# Design review: a nanobody against a ChsH2 OB-fold protein

The target is the ChsH2 C-terminal OB-fold domain-containing protein from Paracoccus.

Target sequence: MAAPSTASLGPEAEYLQALREGRFCFQRTAAGRAVFPPRLAAPGDGAALEWAQSSGRGRVHAVTEQPQKPPAPSRIIAIVEMEEGFRLLSRIETEVPVRIGQCLRAVIAGESDPPHVFFVPQGEQDEG

Starting nanobody, numbered sequentially along the chain: QVQLQESGGGLVQPGGSLRLSCAASGFTLRDYLINWVRQAPGEGREWVSSIIPVAGLTYYADSVKGRFTIARDNVKNTLYLLMDSLKSDDTAVYYCARTDGIWTIGSLGNLSWGQGTQVTVSS

Predicted complex (target, then binder):
Amino acid sequence: MAAPSTASLGPEAEYLQALREGRFCFQRTAAGRAVFPPRLAAPGDGAALEWAQSSGRGRVHAVTEQPQKPPAPSRIIAIVEMEEGFRLLSRIETEVPVRIGQCLRAVIAGESDPPHVFFVPQGEQDEG
Amino acid sequence: QVQLQESGGGLVQPGGSLRLSCAASGFTLRDYLINWVRQAPGEGREWVSSIIPVAGLTYYADSVKGRFTIARDNVKNTLYLLMDSLKSDDTAVYYCARTDGIWTIGSLGNLSWGQGTQVTVSS
């Protein structure tokens, strides 16, 4: 009568659980196409998806400032393009302006409710 | 070479205070997620506190919140842990640690750390 009672996690719930465990995950097709946000099957062709972990490296693709009531500083909201080829909307935690193309690094706040990622500016030094 | 050297540990009475220091070389503290981690005798490691790059937001384990303060001196490239209202439960070796992998607040994975400094809280 009812569906199986053990909860099978949907893709969003699996994503959030991975964040609680300290993993920032996205999905990929066998051909290597990145898919985000998480879903049951690839958009367009329905290809099977496999979970992968992001390195956490990305760049500002688009950015805006969200003014706050003084004396609070403006918040920075960005579309971040991850090196793995997917994009997401997120906050950048910084006290200095950021520009399109600015290198970013993800920080996982897995203990938050809900768990999430945010980004901080990072230079090119990791490629040393 | 990445190096982290902790100092400032010692023997202290309950209710007392200590300041731990961690001198970093081979990298710039401000550019990384940096942590204090402790290990009590016979126990696993426990995350204590973190400070994020640049903006310097700080995070604390519930067990130390309100009593401990993490701080970073970017000129001296030195991390501090200011510990107040110490309890016997705080007895541990304290390590500073740089996160080398994915930056997860509270994670103990993929860290670079030094030898640690002993803090003993006893009556």

All structures and binding outcomes here are computational predictions, not measurements.

## Asp100→Glu

The first design lengthens an acidic side chain in the binder's CDR3, where Asp100 only grazes target Arg105. The prediction flags Asp100→Glu as a possible affinity gain.

Glu100 has no stable contact with the target, but binder Ala55, in CDR2, now rests against target Thr94. Any benefit is probably indirect, since nothing at position 100 explains it. This variant becomes the working design.

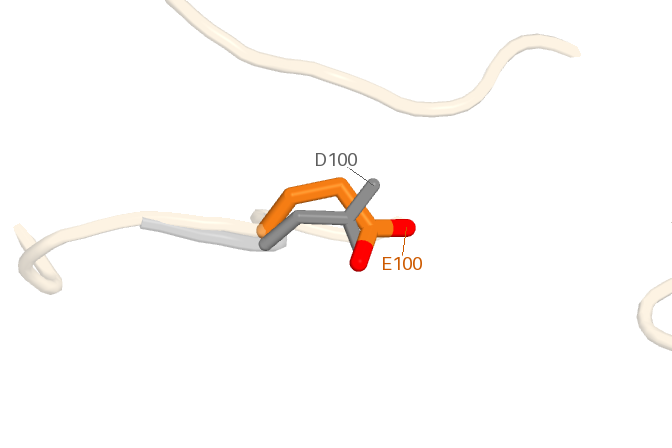
Asp100→Glu, with the old side chain gray and the new one orange; target residues, blue in close-ups, are too distant to appear here. The close-ups each come from a single predicted structure, whose polar contacts are dashed; a bond that most other predictions lack is treated as absent in the text.

## Tyr32→His

In CDR1, binder Tyr32 makes marginal contact with target Asp126. When it comes to Tyr32→His, predicted binding stays about where it was.

The smaller histidine ring finds no lasting partner, which suggests that the tyrosine contributes little. The working design keeps Tyr32.

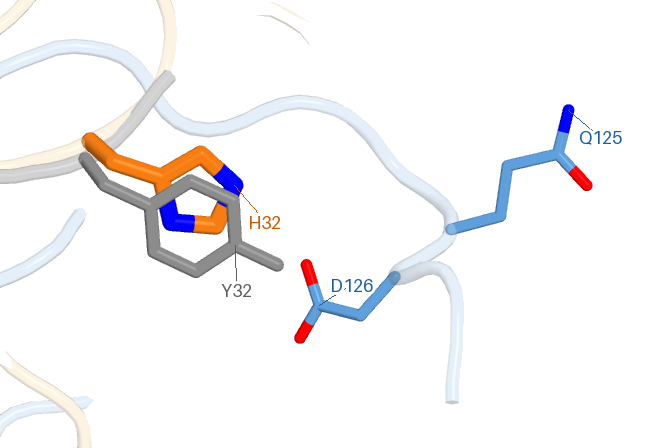
Tyr32→His beside target Gln125 and Asp126.

## Trp103→Met and Gly106→Arg

Both mutations fall in CDR3. Binder Trp103 lies against target strand residues Arg105, Val107 and Val120 and shares a backbone hydrogen bond with target Ile108, while binder Gly106 has no regular partner. The pair yields a binder predicted to grip the target more firmly than the working design does.

Met103 gives up Val120 but retains the rest, including the backbone bond. Arg106 reaches Glu111 in a target loop and forms a salt bridge. Nearby, binder Thr104 loses its hydrogen bond to the backbone of target Gly22. The new charge pair is a plausible source of the gain, although this design cannot separate the two mutations. Both are carried forward.

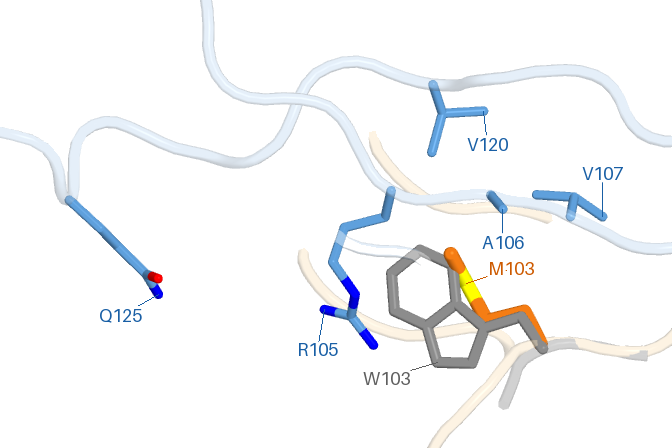
Trp103→Met with target Arg105, Ala106, Val107, Val120 and Gln125.

## Val54→Ile and Met103→Tyr

Binder Val54, in CDR2, just brushes target Pro121, and binder Met103 sits on target Arg105 and Val107. Given Val54→Ile and Met103→Tyr, the variant is expected to roughly equal the working design in binding.

Ile54 settles against Pro121. Tyr103 preserves the backbone bond to target Ile108 and recovers target Val120, and binder Ile102 picks up target Ser55. Unless the mutations offset each other, covering this extra surface seems to be worth little. Neither is kept.

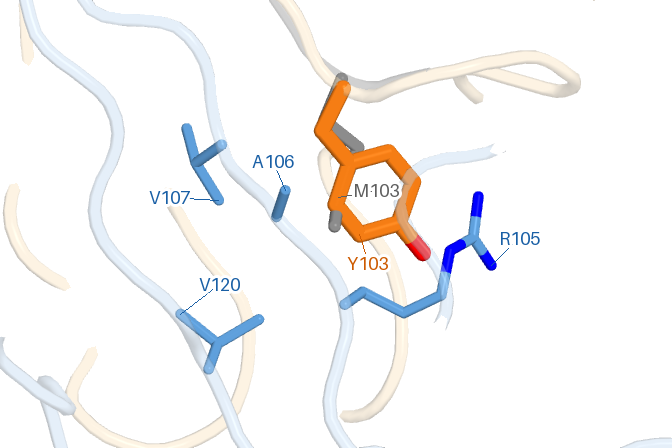
Met103→Tyr with target Arg105, Ala106, Val107 and Val120.

## Pro53→Trp

Binder Pro53 rests its compact ring on target Val120. Against the working design, Pro53→Trp is predicted to leave binding essentially unchanged.

Trp53 leaves Val120 and only skims target Glu95. Its CDR2 neighbours adjust: Val54 takes over Val120 and pairs its backbone with that of Glu95, Ile52 gains target Val107, and Ala55 loses target Thr94. The loop appears to exchange one set of contacts for another of similar value. Pro53 stays.

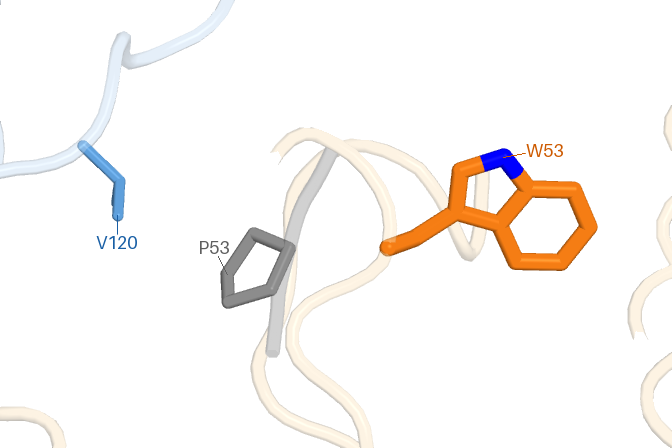
Pro53→Trp next to target Val120.

## Thr104→Arg

This mutation puts a long, charged side chain where binder Thr104 touches target Gly22 and Ile108. The computed flag on Thr104→Arg is a possible no-op for affinity.

Arg104 holds Gly22 but not Ile108, and the binder shifts on the target. Binder Leu57, Tyr59 and Ile105 gain target Glu95, Phe118 and Ala109, respectively, while binder Pro53, Ala55 and Arg106 lose their packing against target Val120, Thr94 and Glu111. These changes may simply cancel. The mutation is not adopted.

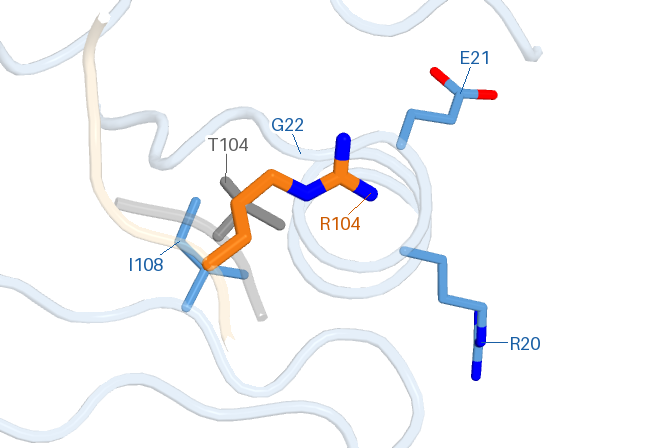
Thr104→Arg with target Arg20, Glu21, Gly22 and Ile108.

## Arg106→Lys

Binder Arg106 lies alongside target Glu111 and forms a salt bridge with it. With lysine in its place, modelled binding holds about level.

Lys106 reproduces both interactions. This suggests that a positive charge on a long, flexible side chain matters more here than arginine's particular geometry. The working design retains Arg106.

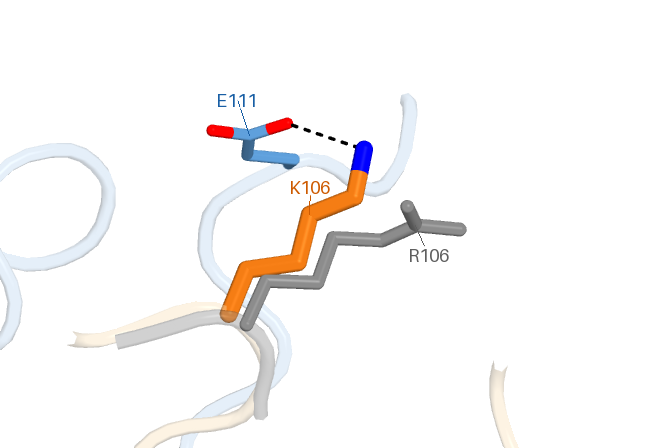
Arg106→Lys beside target Glu111.

## Thr104→Val

Binder Thr104, against target Gly22 and Ile108, trades its hydroxyl for a methyl group. Thr104→Val yields a nanobody expected to hold the target more tightly than the working design does.

Val104 touches the same residues, so the likely explanation lies in its chemistry. Threonine's hydrogen bond to Gly22 is already absent from the working design, and a nonpolar group of similar shape may suit the surface of Ile108 better than a hydroxyl with no partner on the target. Val104 joins the working design.

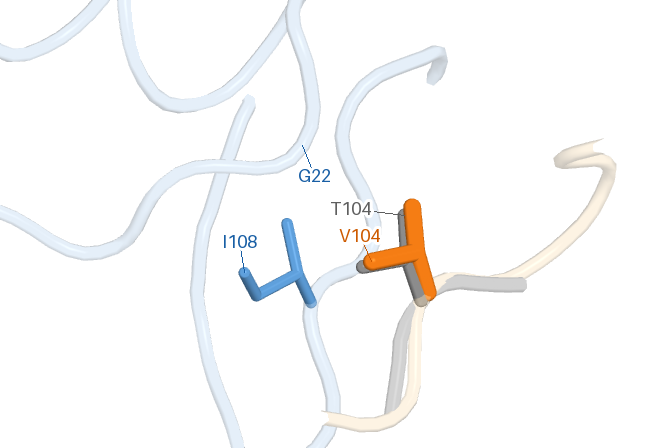
Thr104→Val with target Gly22 and Ile108.

## Val54→Leu

Binder Val54 has only a glancing contact with target Pro121. Given Val54→Leu, the variant is expected to fall short of the working design in binding.

Leu54 reaches target Gln122, and the surrounding contacts rearrange. Binder Ile52 moves from target Phe118 to Val107 and Val120, binder Pro53 and Ala55 lose target Val120 and Thr94, and binder Ile105 adds target Ala109. Isoleucine is tolerated at position 54 alongside Met103→Tyr, so leucine's different branching is a likelier problem than its size. Val54 remains.

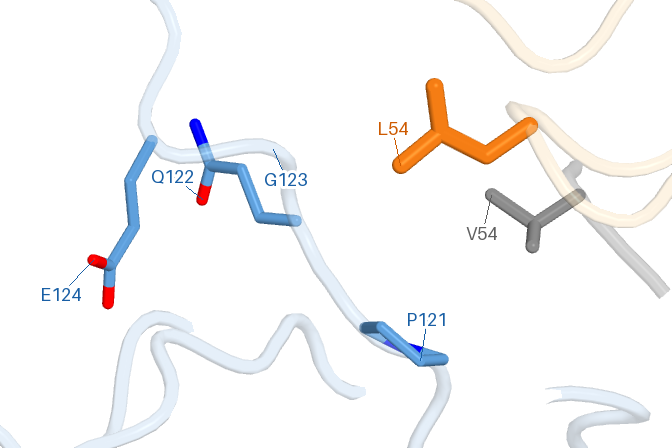
Val54→Leu near target Pro121, Gln122, Gly123 and Glu124.

## Ile52→Ser and Leu57→Tyr

In the binder's CDR2, Ile52 leans on target Phe118 and Leu57 on target Glu93. Against the working design, these two mutations are predicted to make a much poorer binder.

Ser52 has no sustained contact. Tyr57 spreads across target Glu93, Thr94 and Glu95 and hydrogen-bonds to the backbone at Thr94 and Glu95, while binder Ala55 loses Thr94. Uncovering the hydrophobic Phe118 may cost more than these polar contacts return, though the tyrosine could also be at fault. Both mutations are dropped.

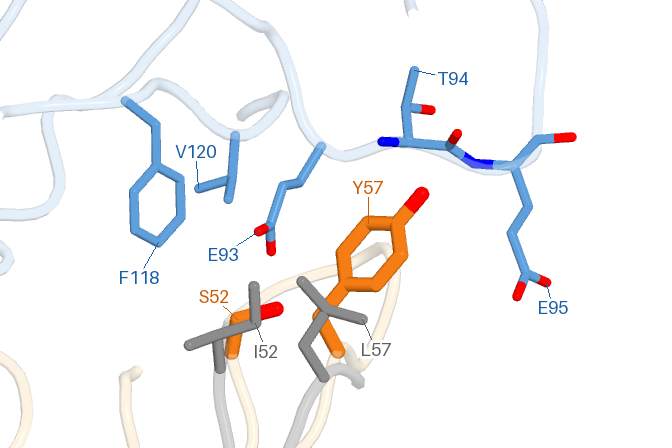
Ile52→Ser and Leu57→Tyr with target Glu93, Thr94, Glu95, Phe118 and Val120.

## Ala55→Leu

Binder Ala55 is a small residue set against Thr94 in a target loop. The prediction flags Ala55→Leu as a possible affinity loss, and a large one.

Leu55 lands on target Val120 and Pro121 instead. Binder Ile52, Pro53 and Leu57 come away from target Phe118, Val120 and Glu93, respectively. The larger side chain seems to find room at the expense of the rest of CDR2, and Ala55 is retained.

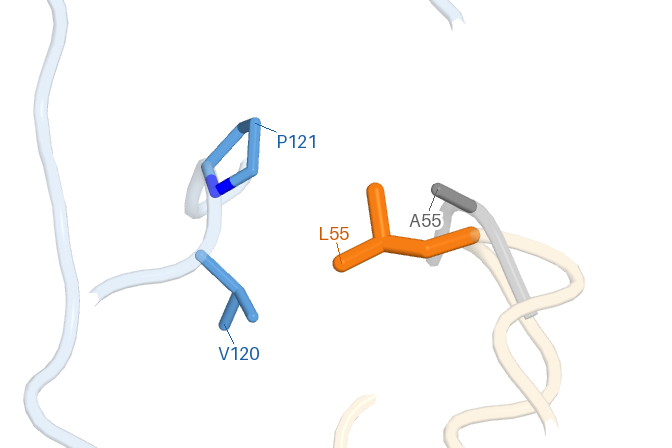
Ala55→Leu with target Val120 and Pro121, the old binder superimposed on the new pose.

## Ala55→Trp and Ile102→Val

This design enlarges binder Ala55, at target Thr94, and shortens binder Ile102, which nestles among target Phe24, Gly56 and Ile108. As for binding, the prediction gets far worse.

Trp55 still meets Thr94, but the nanobody sits differently. Val102 touches target Ser55 and Ile108 and no longer reaches Phe24 or Gly56. Crowding at position 55 would agree with the leucine result, and incomplete hydrophobic filling at 102 could add to it, but their shares are unresolved. Neither mutation goes forward.

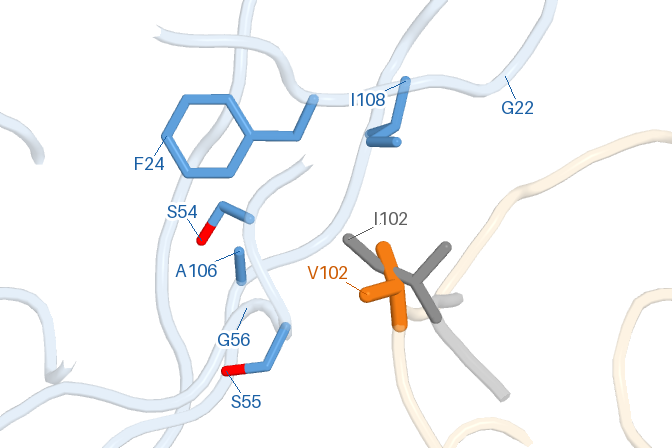
Ile102→Val among target residues including Phe24, Ser55, Gly56 and Ile108.

## Ile102→Arg and Arg106→Met

Here a positive charge moves along CDR3. It arrives at binder Ile102, which contacts target Phe24, Gly56 and Ile108, and leaves binder Arg106, the partner of target Glu111. The result is a binder predicted to grip far less firmly than the working design.

Arg102 abandons the isoleucine's site for target Gln53 and a hydrogen bond to the backbone of target Ser54. Met106 still touches Glu111 but cannot form a salt bridge. Lost hydrophobic packing, lost charge pairing or both could account for the drop. The working design is unchanged.

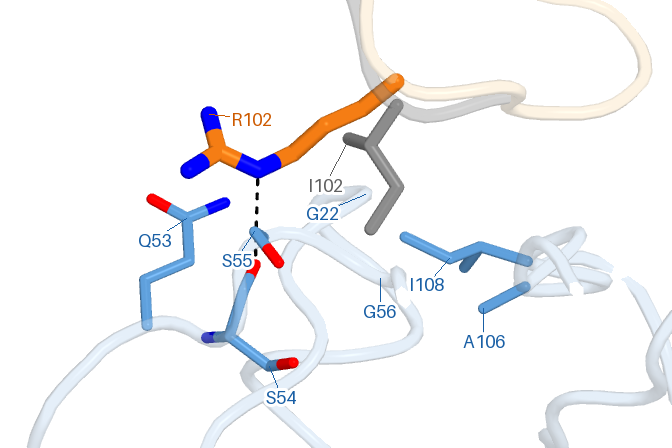
Ile102→Arg among target residues including Gln53, Ser54, Gly56 and Ile108.

## Ile105→Trp

Binder Ile105 lies on target Val107, and its backbone hydrogen-bonds to that of target Ile108. Given Ile105→Trp, binding is expected to fall well short of the working design's.

Trp105 keeps both interactions, yet the binder is repositioned. Its Ile52 gains target Val120, while its Arg106 loses both packing and the salt bridge with target Glu111. Accommodating the bulky indole probably pulls the neighbouring arginine off its partner. Ile105 stays.

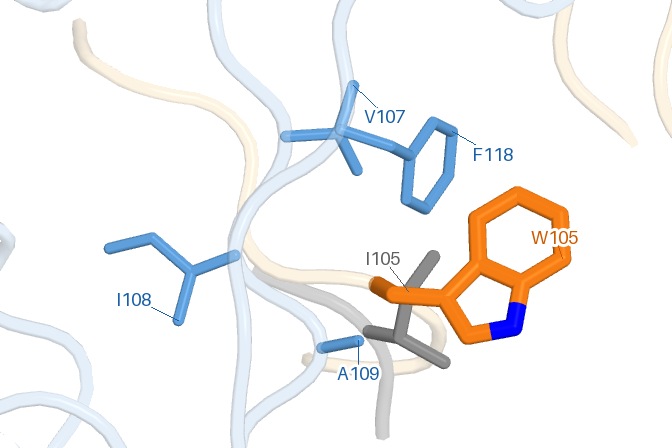
Ile105→Trp with target Val107, Ile108, Ala109 and Phe118.

## Arg30→Gly

Binder Arg30, in CDR1, has no persistent contact with the target. Relative to the working design, Arg30→Gly is predicted to leave affinity about the same.

Gly30 is equally uninvolved. Together with Tyr32→His, this suggests that CDR1 does little for binding in this pose. The mutation is not carried forward.

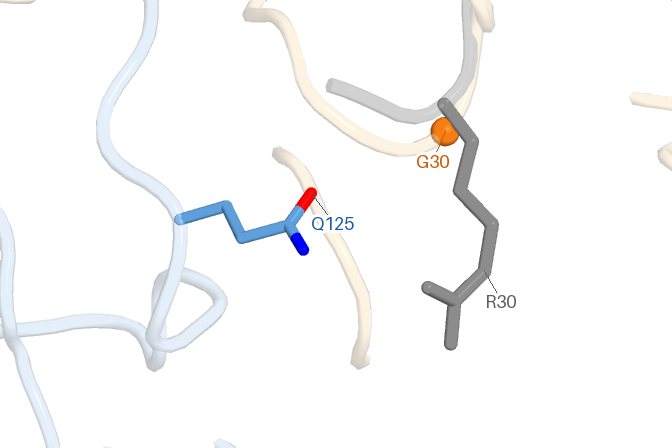
Arg30→Gly near target Gln125.

## Gly101→Trp

Binder Gly101 is only in faint contact with target Arg105 in the working design. The computed flag on Gly101→Trp is a possible steep loss of affinity.

Trp101 touches target Arg57, Arg105, Gln122 and Asp126. Its side chain hydrogen-bonds to the backbone of target Ser55, and its own backbone to Arg105. Binder Ile52 also gains target Glu93, and binder Ile105 gains target Ala109 and Phe118. These added contacts do not explain the result. Glycine may permit a CDR3 backbone shape that tryptophan strains. Gly101 is kept.

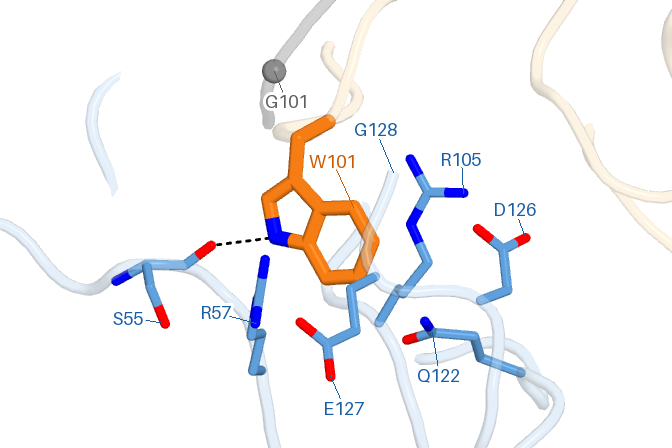
Gly101→Trp among target residues including Ser55, Arg57, Arg105, Gln122 and Asp126.

## Pro53→Ile

A branched side chain replaces the ring of binder Pro53, which sits on target Val120. In the case of Pro53→Ile, predicted binding hardly moves.

Ile53 makes no consistent contact. As with tryptophan here, binder Val54 forms a backbone hydrogen bond with target Glu95, and binder Ala55 loses target Thr94. Binder Ile52 switches from target Phe118 to Val107, and binder Leu57 covers Phe118 in its place. CDR2 again appears to compensate, and the working design keeps Pro53.

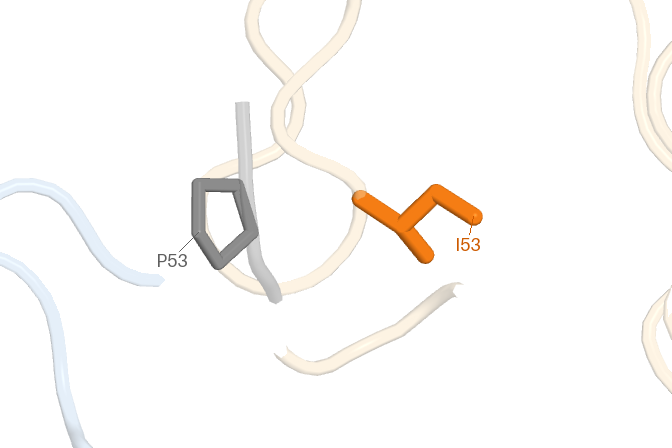
Pro53→Ile, with the old binder overlaid on the new pose and no target residue near enough to draw.

## Asp31→Thr and Met103→Val

Binder Asp31, in CDR1, has no settled partner, whereas binder Met103 covers target Arg105 and Val107 and pairs its backbone with target Ile108. Together, the mutations yield a binder predicted to hold the target far more weakly than the working design does.

The variant cannot be placed reliably on the target, so there are no new contacts to interpret. Its location makes Met103→Val the stronger suspect: short, β-branched valine may fail to span a surface that tryptophan, methionine and tyrosine all reach. A role for Asp31→Thr is not excluded, and neither mutation is kept.

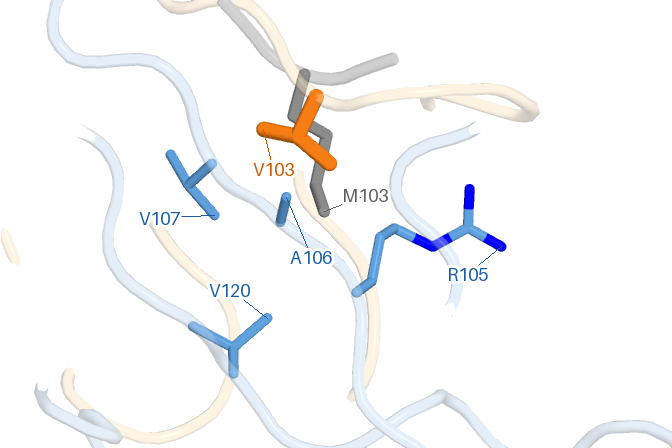
Met103→Val with target Arg105, Ala106, Val107 and Val120.

## The final design

The best design overall carries Asp100→Glu, Trp103→Met, Thr104→Val and Gly106→Arg. It is predicted to bind far better than the starting nanobody, and its interface is modelled with confidence.

Final sequence: QVQLQESGGGLVQPGGSLRLSCAASGFTLRDYLINWVRQAPGEGREWVSSIIPVAGLTYYADSVKGRFTIARDNVKNTLYLLMDSLKSDDTAVYYCARTEGIMVIRSLGNLSWGQGTQVTVSS

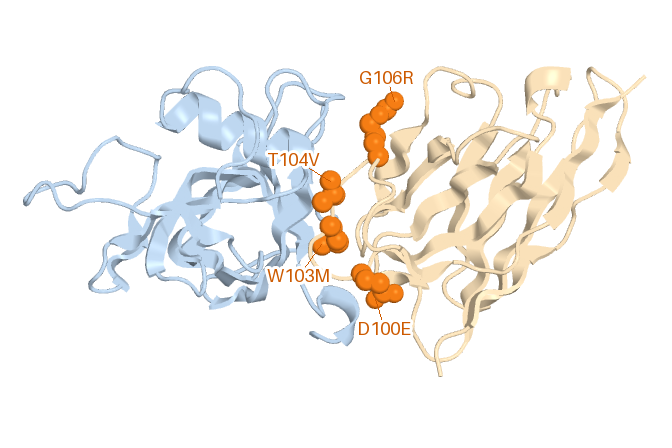
The whole final complex, with the target pale blue, the binder pale orange and the side chains that differ from the start as orange spheres.

## What this target wants from a binder

The predictions favor an interface built on binder CDR3 positions 102 to 106, with the backbones of 103 and 105 hydrogen-bonded to target Ile108. Position 102 suits a hydrophobic side chain, such as isoleucine, that reaches target Phe24. Position 103 suits methionine or an aromatic ring across target Arg105 and Val107. Compact, nonpolar valine is preferred at 104, against target Gly22 and Ile108, and isoleucine at 105, on target Val107. At 106, either arginine or lysine supplies the charge that pairs with target Glu111.

In the binder's CDR2, the predictions favor hydrophobic cover for target Phe118 from Ile52, a β-branched residue at 54, a small one at 55 beside target Thr94, and Leu57 against target Glu93. Binder position 53 accepts quite different side chains, and CDR1 positions 30 and 32 are indifferent to the changes tried. Glutamate is preferred to aspartate at 100, for no evident contact reason.

The clearest things to avoid are added bulk at binder positions 55, 101 and 105, and leucine at 54. Serine at 52, tyrosine at 57, valine or arginine at 102, valine at 103 and methionine at 106 are also suspect, though each appears only in a paired mutation. Extra contacts alone do not ensure better predicted binding; the favored designs keep CDR3 paired with the target strand and CDR2 seated beside it.